# Side-chain changes in a nanobody against Bacillota thioredoxin

The target is thioredoxin from Bacillota.

Target sequence: MTLKKNILNVFLVIMIEEININQLEKLIENKEDFILQISLEQCPYCLELRSIEEDLVTENSITIYEYTVKTKNDNDIDYITSILPSLQYYPSIYKFTDGKFTNELDLSEWNDLEERLINWLDKNKIN

Starting nanobody, numbered sequentially along the chain: QVQLVESGGGLVQPGRSLRLSCAASGYIYRIDYMAWYRQAPGKQRELVASIFINGNTDYADSVKGRFTISRDNGKNTVYLQMNSLKPEDTAVYYCNVNIGLYWGQGTQVTVSS

Folding the sequences together gives this model.
């Protein structure tokens, strides 16, 4: 009966929420758990990842906060590199727990990205 | 530890040309973006030209038609061909790889009579 009433199968999507530096600072100050994606404006790898994320369907609601580095404005990049000293490429995806970096999706390999992204998000999802 | 090394700067007369080069001394995983910035005394650092791995380029309005950015992906090297140089092009020119992540020490370009 429940499955037949789920003719409205709820397919959850990844919600990408762009944030500015003040919003990121508040997430950290409040010691929140969150997933942070760092992208570079116009970067081809970032556009490819975004296309994959926008097409993903998941069993759980997942929010990714995204900070996009601007090609003509670097005033905030020093803060980003101070909280993420391991940042070496764009895009990159990090898990924060209690306002601190704790885990990173390994994007040094650019294969099977959809499957790897789903698996990583499921393991690192926020309750 | 990766270092970016700029070369090709110098003192030239107005109307002349210079070619800047920038090479990485070590491994940088996945170079997406390479750029030249410049900073004149008392001014903010400004983007001069950028090139993405897909070949897309962008230029400051003040250099369009005079400067050309290019890259050699096999050598992880970026170039800036600077033609028709003007005194207002006088600055320290900095190489950047992957915005905010890797910067060179800068090379001086002086355009003066």
């Amino acid at each position: 009966m429940t499955l037949k009433k789920n003719i409205l199968n709820v397919f959850l999507v990844i919600m990408i929420e762009e944030i500015n530096i003040n919003q990121l600072e508040k997430l950290i100050e409040n010691k929140e758990d969150f997933i942070l994606q760092i992208s570079l404006e116009q970067c081809p790898y970032c556009l490819e990842l975004r296309s994959i994320e926008e097409d993903l369907v998941t069993e759980n609601s997942i929010t990714i906060y995204e900070y996009t580095v601007k090609t003509k404005n670097d005033n905030d990049i020093d803060y980003i590199t101070s909280i993420l000293p391991s940042l070496q490429y764009y895009p990159s995806i990090y898990k924060f727990t209690d306002g601190k970096f704790t885990n990173e999706l390994d994007l040094s390999e650019w294969n099977d990205l959809e499957e790897r992204l789903i698996n990583w998000l499921d393991k690192n999802k926020i309750n | 530890q990766v270092q970016l090394v700029e070369s090709g700067g110098g003192l030239v007369q107005p109307g002349r040309s210079l070619r800047l080069s920038c090479a990485a001394s070590g491994y940088i995983y996945r170079i997406d973006y390479m750029a030249w910035y410049r900073q004149a005394p008392g001014k903010q650092r400004e983007l001069v030209a950028s090139i993405f791995i897909n070949g897309n380029t962008d230029y400051a309005d003040s250099v369009k038609g005079r400067f050309t950015i290019s890259r050699d992906n096999g050598k992880n090297t970026v170039y800036l061909q600077m033609n028709s140089l003007k005194p207002e092009d006088t600055a320290v020119y900095y190489c950047n790889v992957n915005i905010g992540l890797y910067w060179g020490q800068g090379t001086q370009v002086t355009v003066s009579s």

All structures and binding outcomes here are computed, and no measured affinity supports them.

## R30S/Y33F

In CDR1, Arg30 lies against the target's Tyr45, Tyr89, Leu107 and Trp110 and hydrogen-bonds to the backbone of Pro91 and Leu107. Binder Tyr33 contacts the target's Leu40 and Thr71. Given R30S/Y33F, the model expects weaker binding than for the starting design.

Phe33 keeps the tyrosine's contacts, but Ser30 only grazes the target's Tyr45 and Tyr89, and binder Tyr29 loses a hydrogen bond to the target's Ser108 backbone. Serine's short reach is the likelier cause.

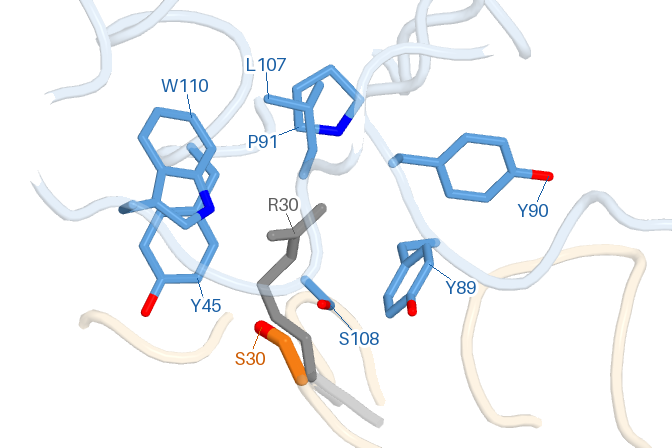
R30S, with the old side chain in gray, the new in orange, and target residues including Tyr45, Tyr89 and Trp110 in blue. These views use one predicted model apiece and draw its polar contacts as dashes; a bond that most other predictions lack is treated as absent in the text.

## R30S/G100Y

The same replacement of Arg30 accompanies a change at CDR3 Gly100, which lightly touches the target's Ile77 and Thr81. Compared with the starting design, R30S/G100Y produces looser predicted binding.

The nanobody cannot be placed reliably on the target. Losing the arginine, crowding position 100, or both could be responsible.

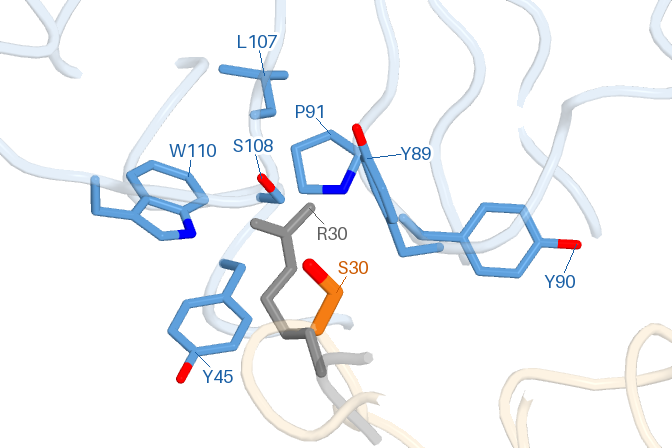
R30S near the target's Tyr45, Pro91 and Leu107.

## R30Y/F52L

Arg30, with its backbone hydrogen bonds, becomes aromatic, while CDR2 Phe52, which covers the target's Gln42, Cys43, Pro44 and Thr71, becomes aliphatic. With R30Y/F52L, predicted binding is down against the starting design.

Tyr30 meets the target's Tyr45, Tyr89 and Ser108 without those hydrogen bonds, and Leu52 retains only Gln42. Either loss could matter.

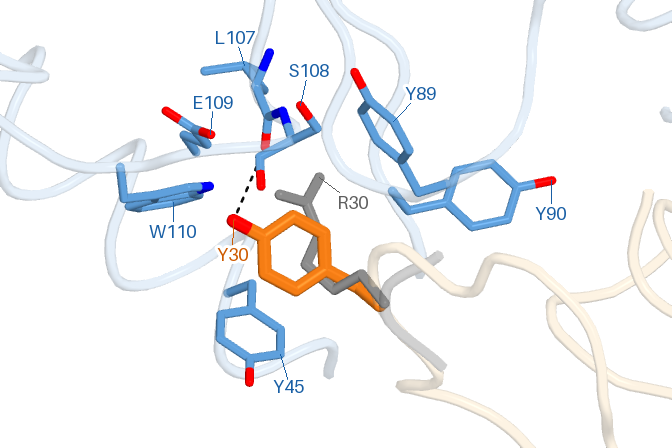
R30Y beside the target's Tyr45, Tyr89 and Ser108.

## Y33W/L101I

Tyr33 rests on the target's Leu40 and Thr71, and CDR3 Leu101 on the stretch from Leu87 to Tyr90. When Y33W/L101I is introduced, predicted binding improves, and this becomes the working design.

Trp33 keeps the target's Leu40, and Ile101 keeps Leu87, Gln88 and Tyr90. Although direct contacts shrink, binder Arg30 and Asn98 gain hydrogen bonds to the target backbone at Tyr90 and Gln88, respectively. The pair may seat the loops better, but neither change can be credited alone.

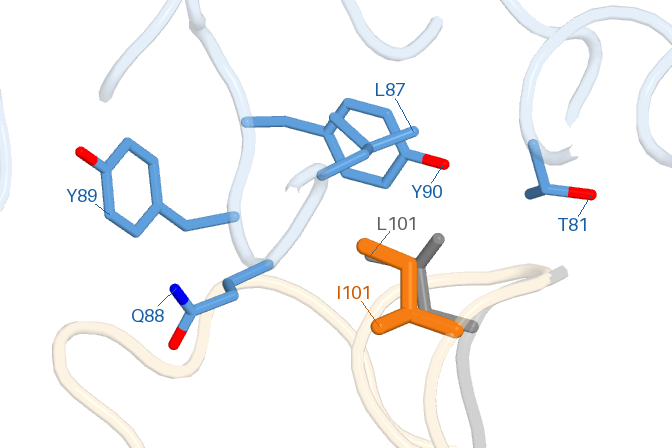
L101I beside the target's Leu87, Gln88 and Tyr90.

## R30W/G100W

Arg30 now bonds to the target backbone at Tyr90, Pro91 and Leu107, while Gly100 sits at the edge of the target's Ile77 and Thr81. Predicted binding after R30W/G100W is greatly reduced.

No dependable binding arrangement emerges. Tryptophan probably cannot reproduce arginine's hydrogen bonds, and may also be too bulky for the glycine's place.

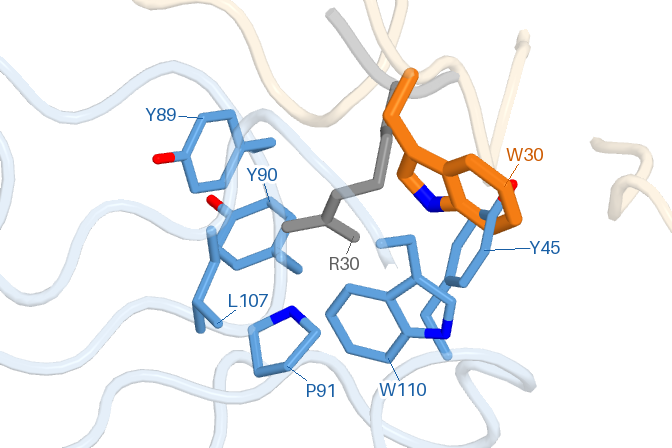
R30W laid onto the earlier design's pose, near the target's Tyr45, Tyr89 and Trp110.

## Y29R/I99F

CDR1 Tyr29 contacts the target's Tyr89 and Ser108. CDR3 Ile99 sits among the target's Leu40, Val69, Thr71 and Tyr90, and its backbone hydrogen-bonds to Tyr90. Given Y29R/I99F, the model expects improved binding, and both changes enter the working design.

Phe99 preserves these contacts and reaches the target's Ile77, plausibly filling a largely hydrophobic hollow more completely. Arg29 trades the target's Tyr89 for a hydrogen bond to Ser108 and a salt bridge with Glu109. This design alone cannot separate their contributions.

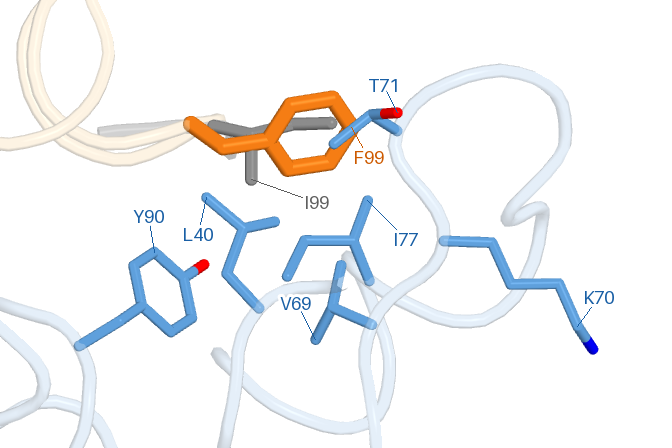
I99F among the target's Leu40, Val69, Ile77 and Tyr90.

## D58P/N98V

CDR2 Asp58 forms a salt bridge with the target's Lys72, and CDR3 Asn98 hydrogen-bonds to the target's Gln88 backbone. Compared with the working design, D58P/N98V produces looser predicted binding.

Pro58 makes no lasting contact, and Val98 leans on the target's Tyr90. Binder Ile101 loses the target's Gln88 and Tyr90, and Phe52 loses Leu40. Neither new side chain can replace the polar interaction removed, which may explain the decline.

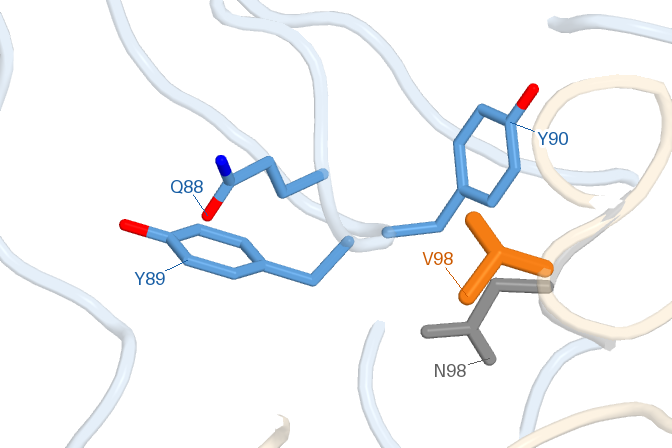
N98V beside the target's Gln88 and Tyr90.

## I53N/D58E

CDR2 Ile53 rests against the target's Pro44 and Tyr45, while Asp58 pairs with its Lys72. With I53N/D58E, predicted binding falls far below that of the working design.

Asn53 only brushes those rings, and Glu58 forms no salt bridge despite keeping the charge. Binder Arg30 loses its bond to the target's Pro91, and new polar contacts elsewhere do not compensate. A polar amide probably suits the ring surfaces poorly, and glutamate's extra length may misplace its carboxylate.

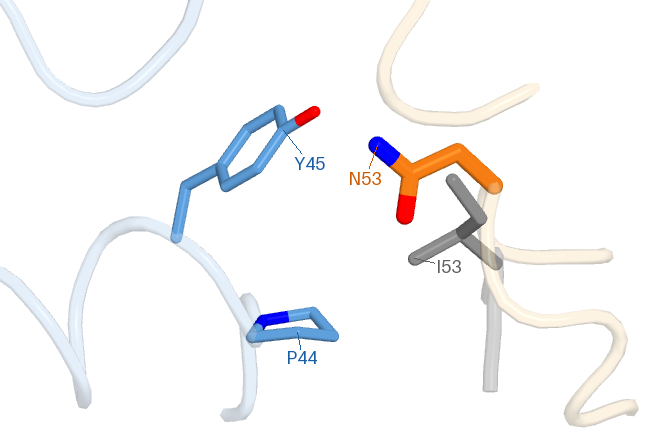
I53N next to the target's Pro44 and Tyr45.

## N54L/F99Y

CDR2 Asn54 touches the target's Pro44, and Phe99 occupies the hollow around the target's Leu40 and Val69. When N54L/F99Y is introduced, predicted binding weakens.

Leu54 still touches the target's Pro44. Tyr99 adds a hydrogen bond to the target's Thr71 backbone but packs less against Tyr90, while binder Phe52 loses Leu40, Cys43 and Pro44. The lost packing may outweigh the new bond.

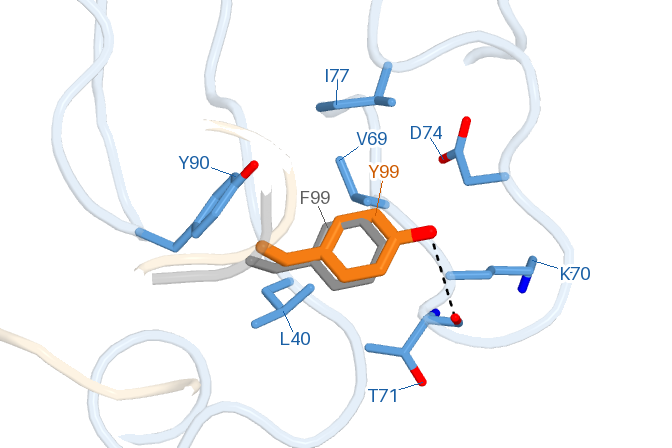
F99Y among the target's Leu40, Val69 and Thr71.

## R30N/F99W

These changes shorten Arg30, which reaches the target backbone at Tyr90, Pro91 and Leu107, and enlarge Phe99 in its hollow. Predicted binding after R30N/F99W is sharply reduced.

The model finds no trustworthy placement. Asparagine is probably too short to stand in for arginine, and tryptophan may overfill the hollow, but the effects cannot be separated.

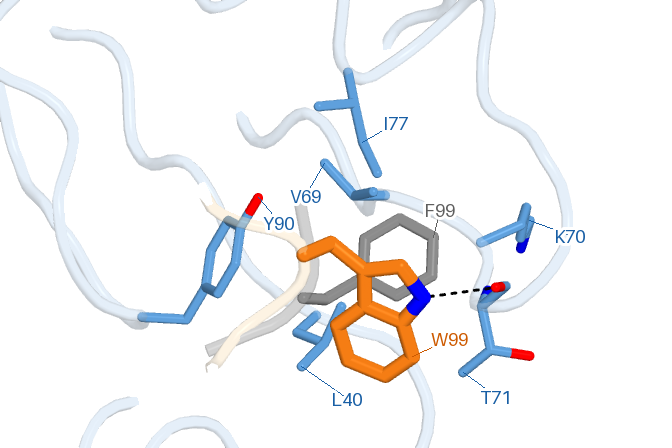
F99W with the target's Leu40, Val69, Ile77 and Tyr90.

## I31L/F99Y

CDR1 Ile31 only skims the target's Tyr45, whereas Phe99 lies against Leu40, Val69, Thr71, Ile77 and Tyr90. Given I31L/F99Y, the model expects diminished binding.

Leu31 has no consistent contact. Tyr99 hydrogen-bonds to the target backbone at Lys70 and Asp74 but leaves Ile77. These contacts do not clearly explain the decline; Leu31 might alter the loop that carries Arg30.

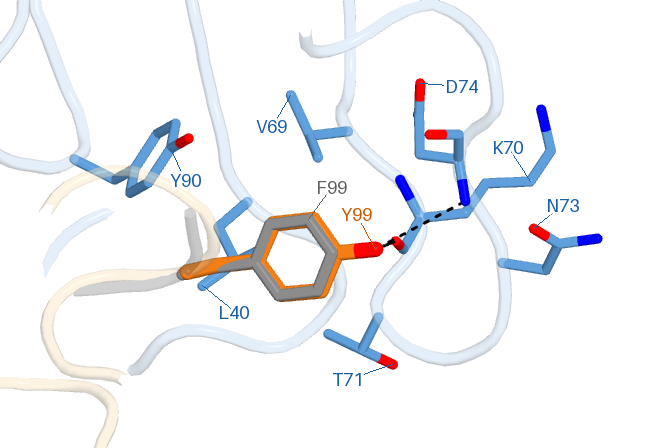
F99Y near the target's Lys70, Asp74 and Tyr90.

## R30L/D32H

Arg30 bonds to the target backbone among its aromatic residues, and nearby Asp32 contacts the target's Cys43 and Tyr45. Compared with the working design, R30L/D32H produces much looser predicted binding.

The position of the nanobody becomes uncertain. Leucine has no side-chain hydrogen-bond donor, and histidine replaces a small acid with a ring, so both may unsettle CDR1.

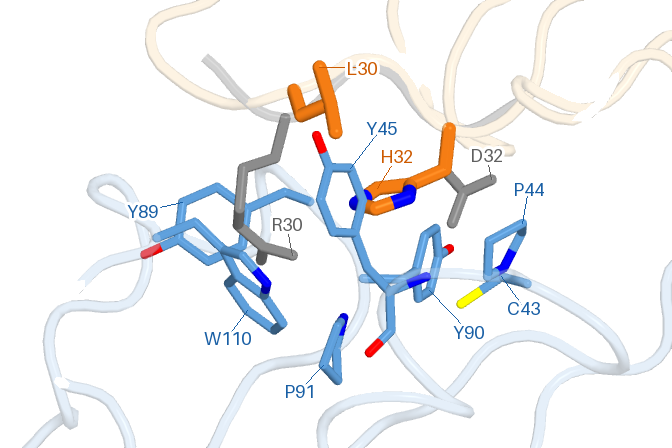
R30L/D32H laid onto the earlier design's pose, near the target's Cys43, Tyr45 and Tyr90.

## I53L/F99Y

Ile53 covers the target's Pro44 and Tyr45, and Phe99 again starts in the hollow by the target's Val69. With I53L/F99Y, predicted binding is about level with the working design, which is retained.

Leu53 keeps only the target's Tyr45. Tyr99 bonds to the target's Lys70 backbone and loses Ile77, while binder Arg29 gains Tyr89. Tyrosine thus appears tolerable at 99, but its hydroxyl brings no evident advantage in any of these pairings.

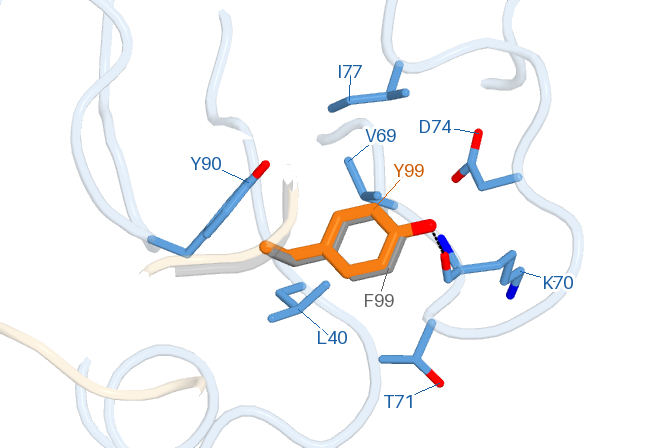
F99Y near the target's Val69, Lys70 and Tyr90.

## R29K/F52Y

Arg29 engages the target's Ser108 and Glu109, and Phe52 contacts its Leu40, Gln42, Cys43 and Pro44. When R29K/F52Y is introduced, predicted binding is essentially unchanged, and neither change is kept.

Lys29 lies against the target's Tyr89 and Ser108 without a salt bridge. Tyr52 gives up the target's Leu40 but hydrogen-bonds to the Glu41 backbone. The salt bridge may be dispensable, or gains and losses may cancel.

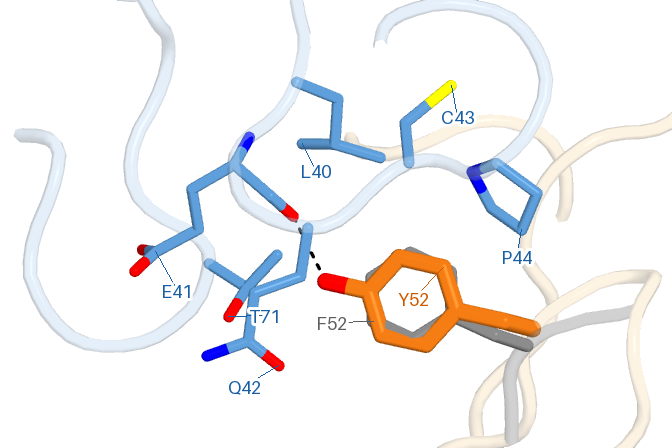
F52Y beside the target's Glu41, Gln42, Cys43 and Pro44.

## R30V/Y102H

Arg30 spans the target's Tyr45, Tyr89, Leu107 and Trp110, while CDR3 Tyr102 makes only glancing contact with its Gln88. Predicted binding after R30V/Y102H is greatly reduced.

Val30 offers just a backbone hydrogen bond to the target's Tyr45. His102 settles against the target's Gln88, and binder Ile28 and Arg29 pick up packing contacts, though Arg29 loses its bond to Ser108. The missing Arg30 interactions are the most plausible cause.

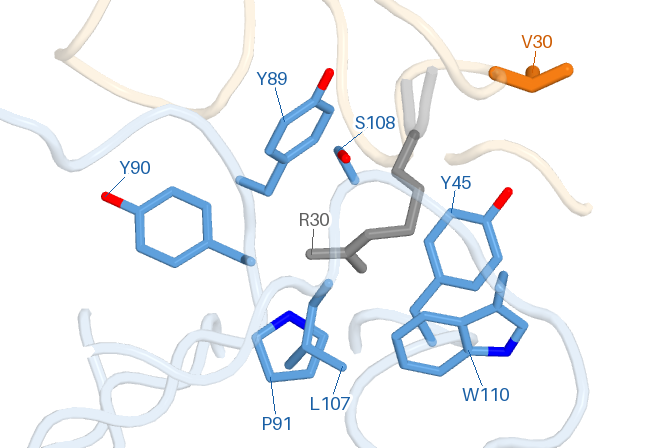
R30V near the target's Tyr45, Tyr89 and Trp110.

## D32N

Asp32, against the target's Cys43 and Tyr45, becomes its neutral amide. Given D32N, the model expects diminished binding.

Asn32 keeps the target's Cys43, loses Tyr45 and hydrogen-bonds to the Tyr90 backbone. Binder Arg30 meanwhile loses its bonds to the target's Tyr90 and Pro91, and new contacts from CDR2 do not make up the difference. Aspartate may help position the arginine, whereas asparagine may compete with it.

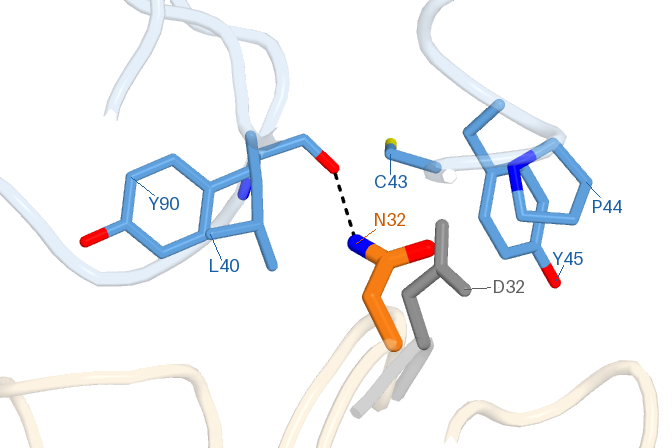
D32N near the target's Cys43, Tyr45 and Tyr90.

## R29Y

Arg29, which hydrogen-bonds to the target's Ser108 and pairs with Glu109, reverts to the original tyrosine. Compared with the working design, R29Y produces tighter predicted binding and is carried forward.

Tyr29 rests against the target's Tyr89 and Ser108, and binder framework residue Arg45 gains a salt bridge with the target's Asp74. Ring packing seems more useful at 29 than a charge pair. The design now differs from the Y33W/L101I design only by I99F, which assigns the earlier gain to Phe99.

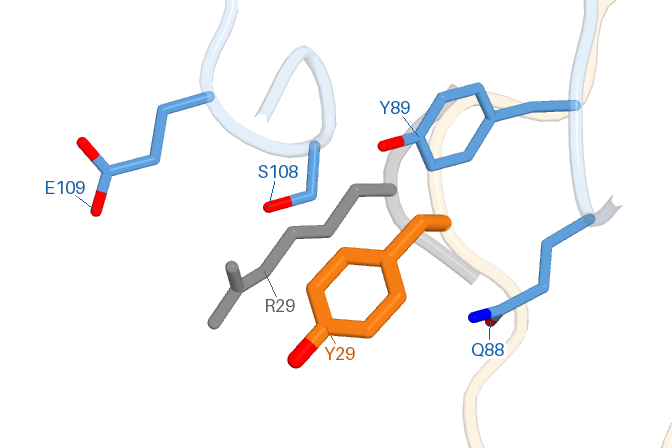
R29Y beside the target's Tyr89, Ser108 and Glu109.

## I101F

Ile101 fits against the target's Leu87, Gln88 and Tyr90. With I101F, predicted binding drops far below that of the working design.

Phe101 keeps these contacts and adds the target's Thr81, and binder Tyr102 bonds to Gln88. However, binder Arg30 loses its packing against the target's Leu107, and both Arg45 and Phe99 lose Asp74. The larger ring probably shifts the nanobody, gaining local contact at the expense of the wider fit.

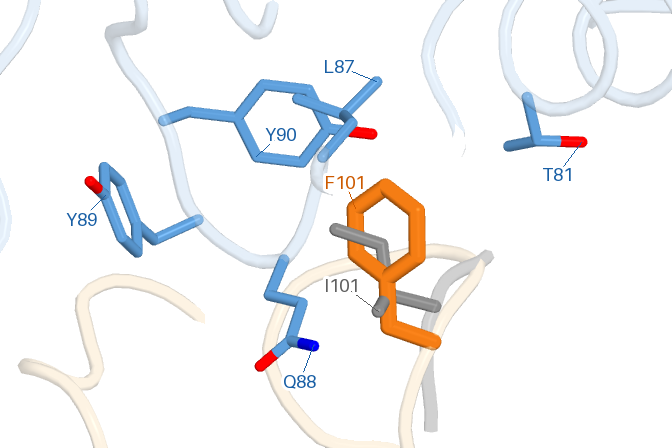
I101F among the target's Thr81, Leu87, Gln88 and Tyr90.

## Final design and target preferences

The best design carries Y33W/I99F/L101I. Its interface is modelled with confidence, and its predicted binding is far better than at the start.

Final sequence: QVQLVESGGGLVQPGRSLRLSCAASGYIYRIDWMAWYRQAPGKQRELVASIFINGNTDYADSVKGRFTISRDNGKNTVYLQMNSLKPEDTAVYYCNVNFGIYWGQGTQVTVSS

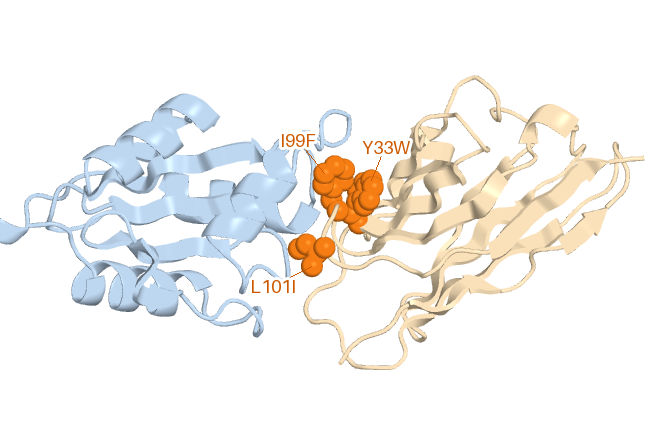
The final complex, with the target in pale blue, the binder in pale orange and side chains that differ from the start as orange spheres.

In CDR1, the predictions favor Arg30, whose long side chain lies among the target's Tyr45, Tyr89 and Trp110 and bonds to the backbone of Tyr90, Pro91 and Leu107. Every design replacing it fares worse, though always with a second change. Around it, they favor tyrosine over arginine at 29 and aspartate over asparagine at 32.

In CDR3, they favor phenylalanine at 99, against the target's Leu40, Val69 and Thr71, and a compact aliphatic residue at 101. Ile101 is supported jointly with Trp33, which contacts the target's Leu40. Paired changes also suggest keeping Asn98 for the target's Gln88 backbone, and an aromatic residue at 52 and a hydrophobic one at 53 around the target's Pro44.

The predictions argue against phenylalanine at 101 and, less directly, against tryptophan at 99, large rings at 100 and replacing Asp58. Added hydrogen bonds or contacts are not favored when they disturb Arg30 or the surrounding packing.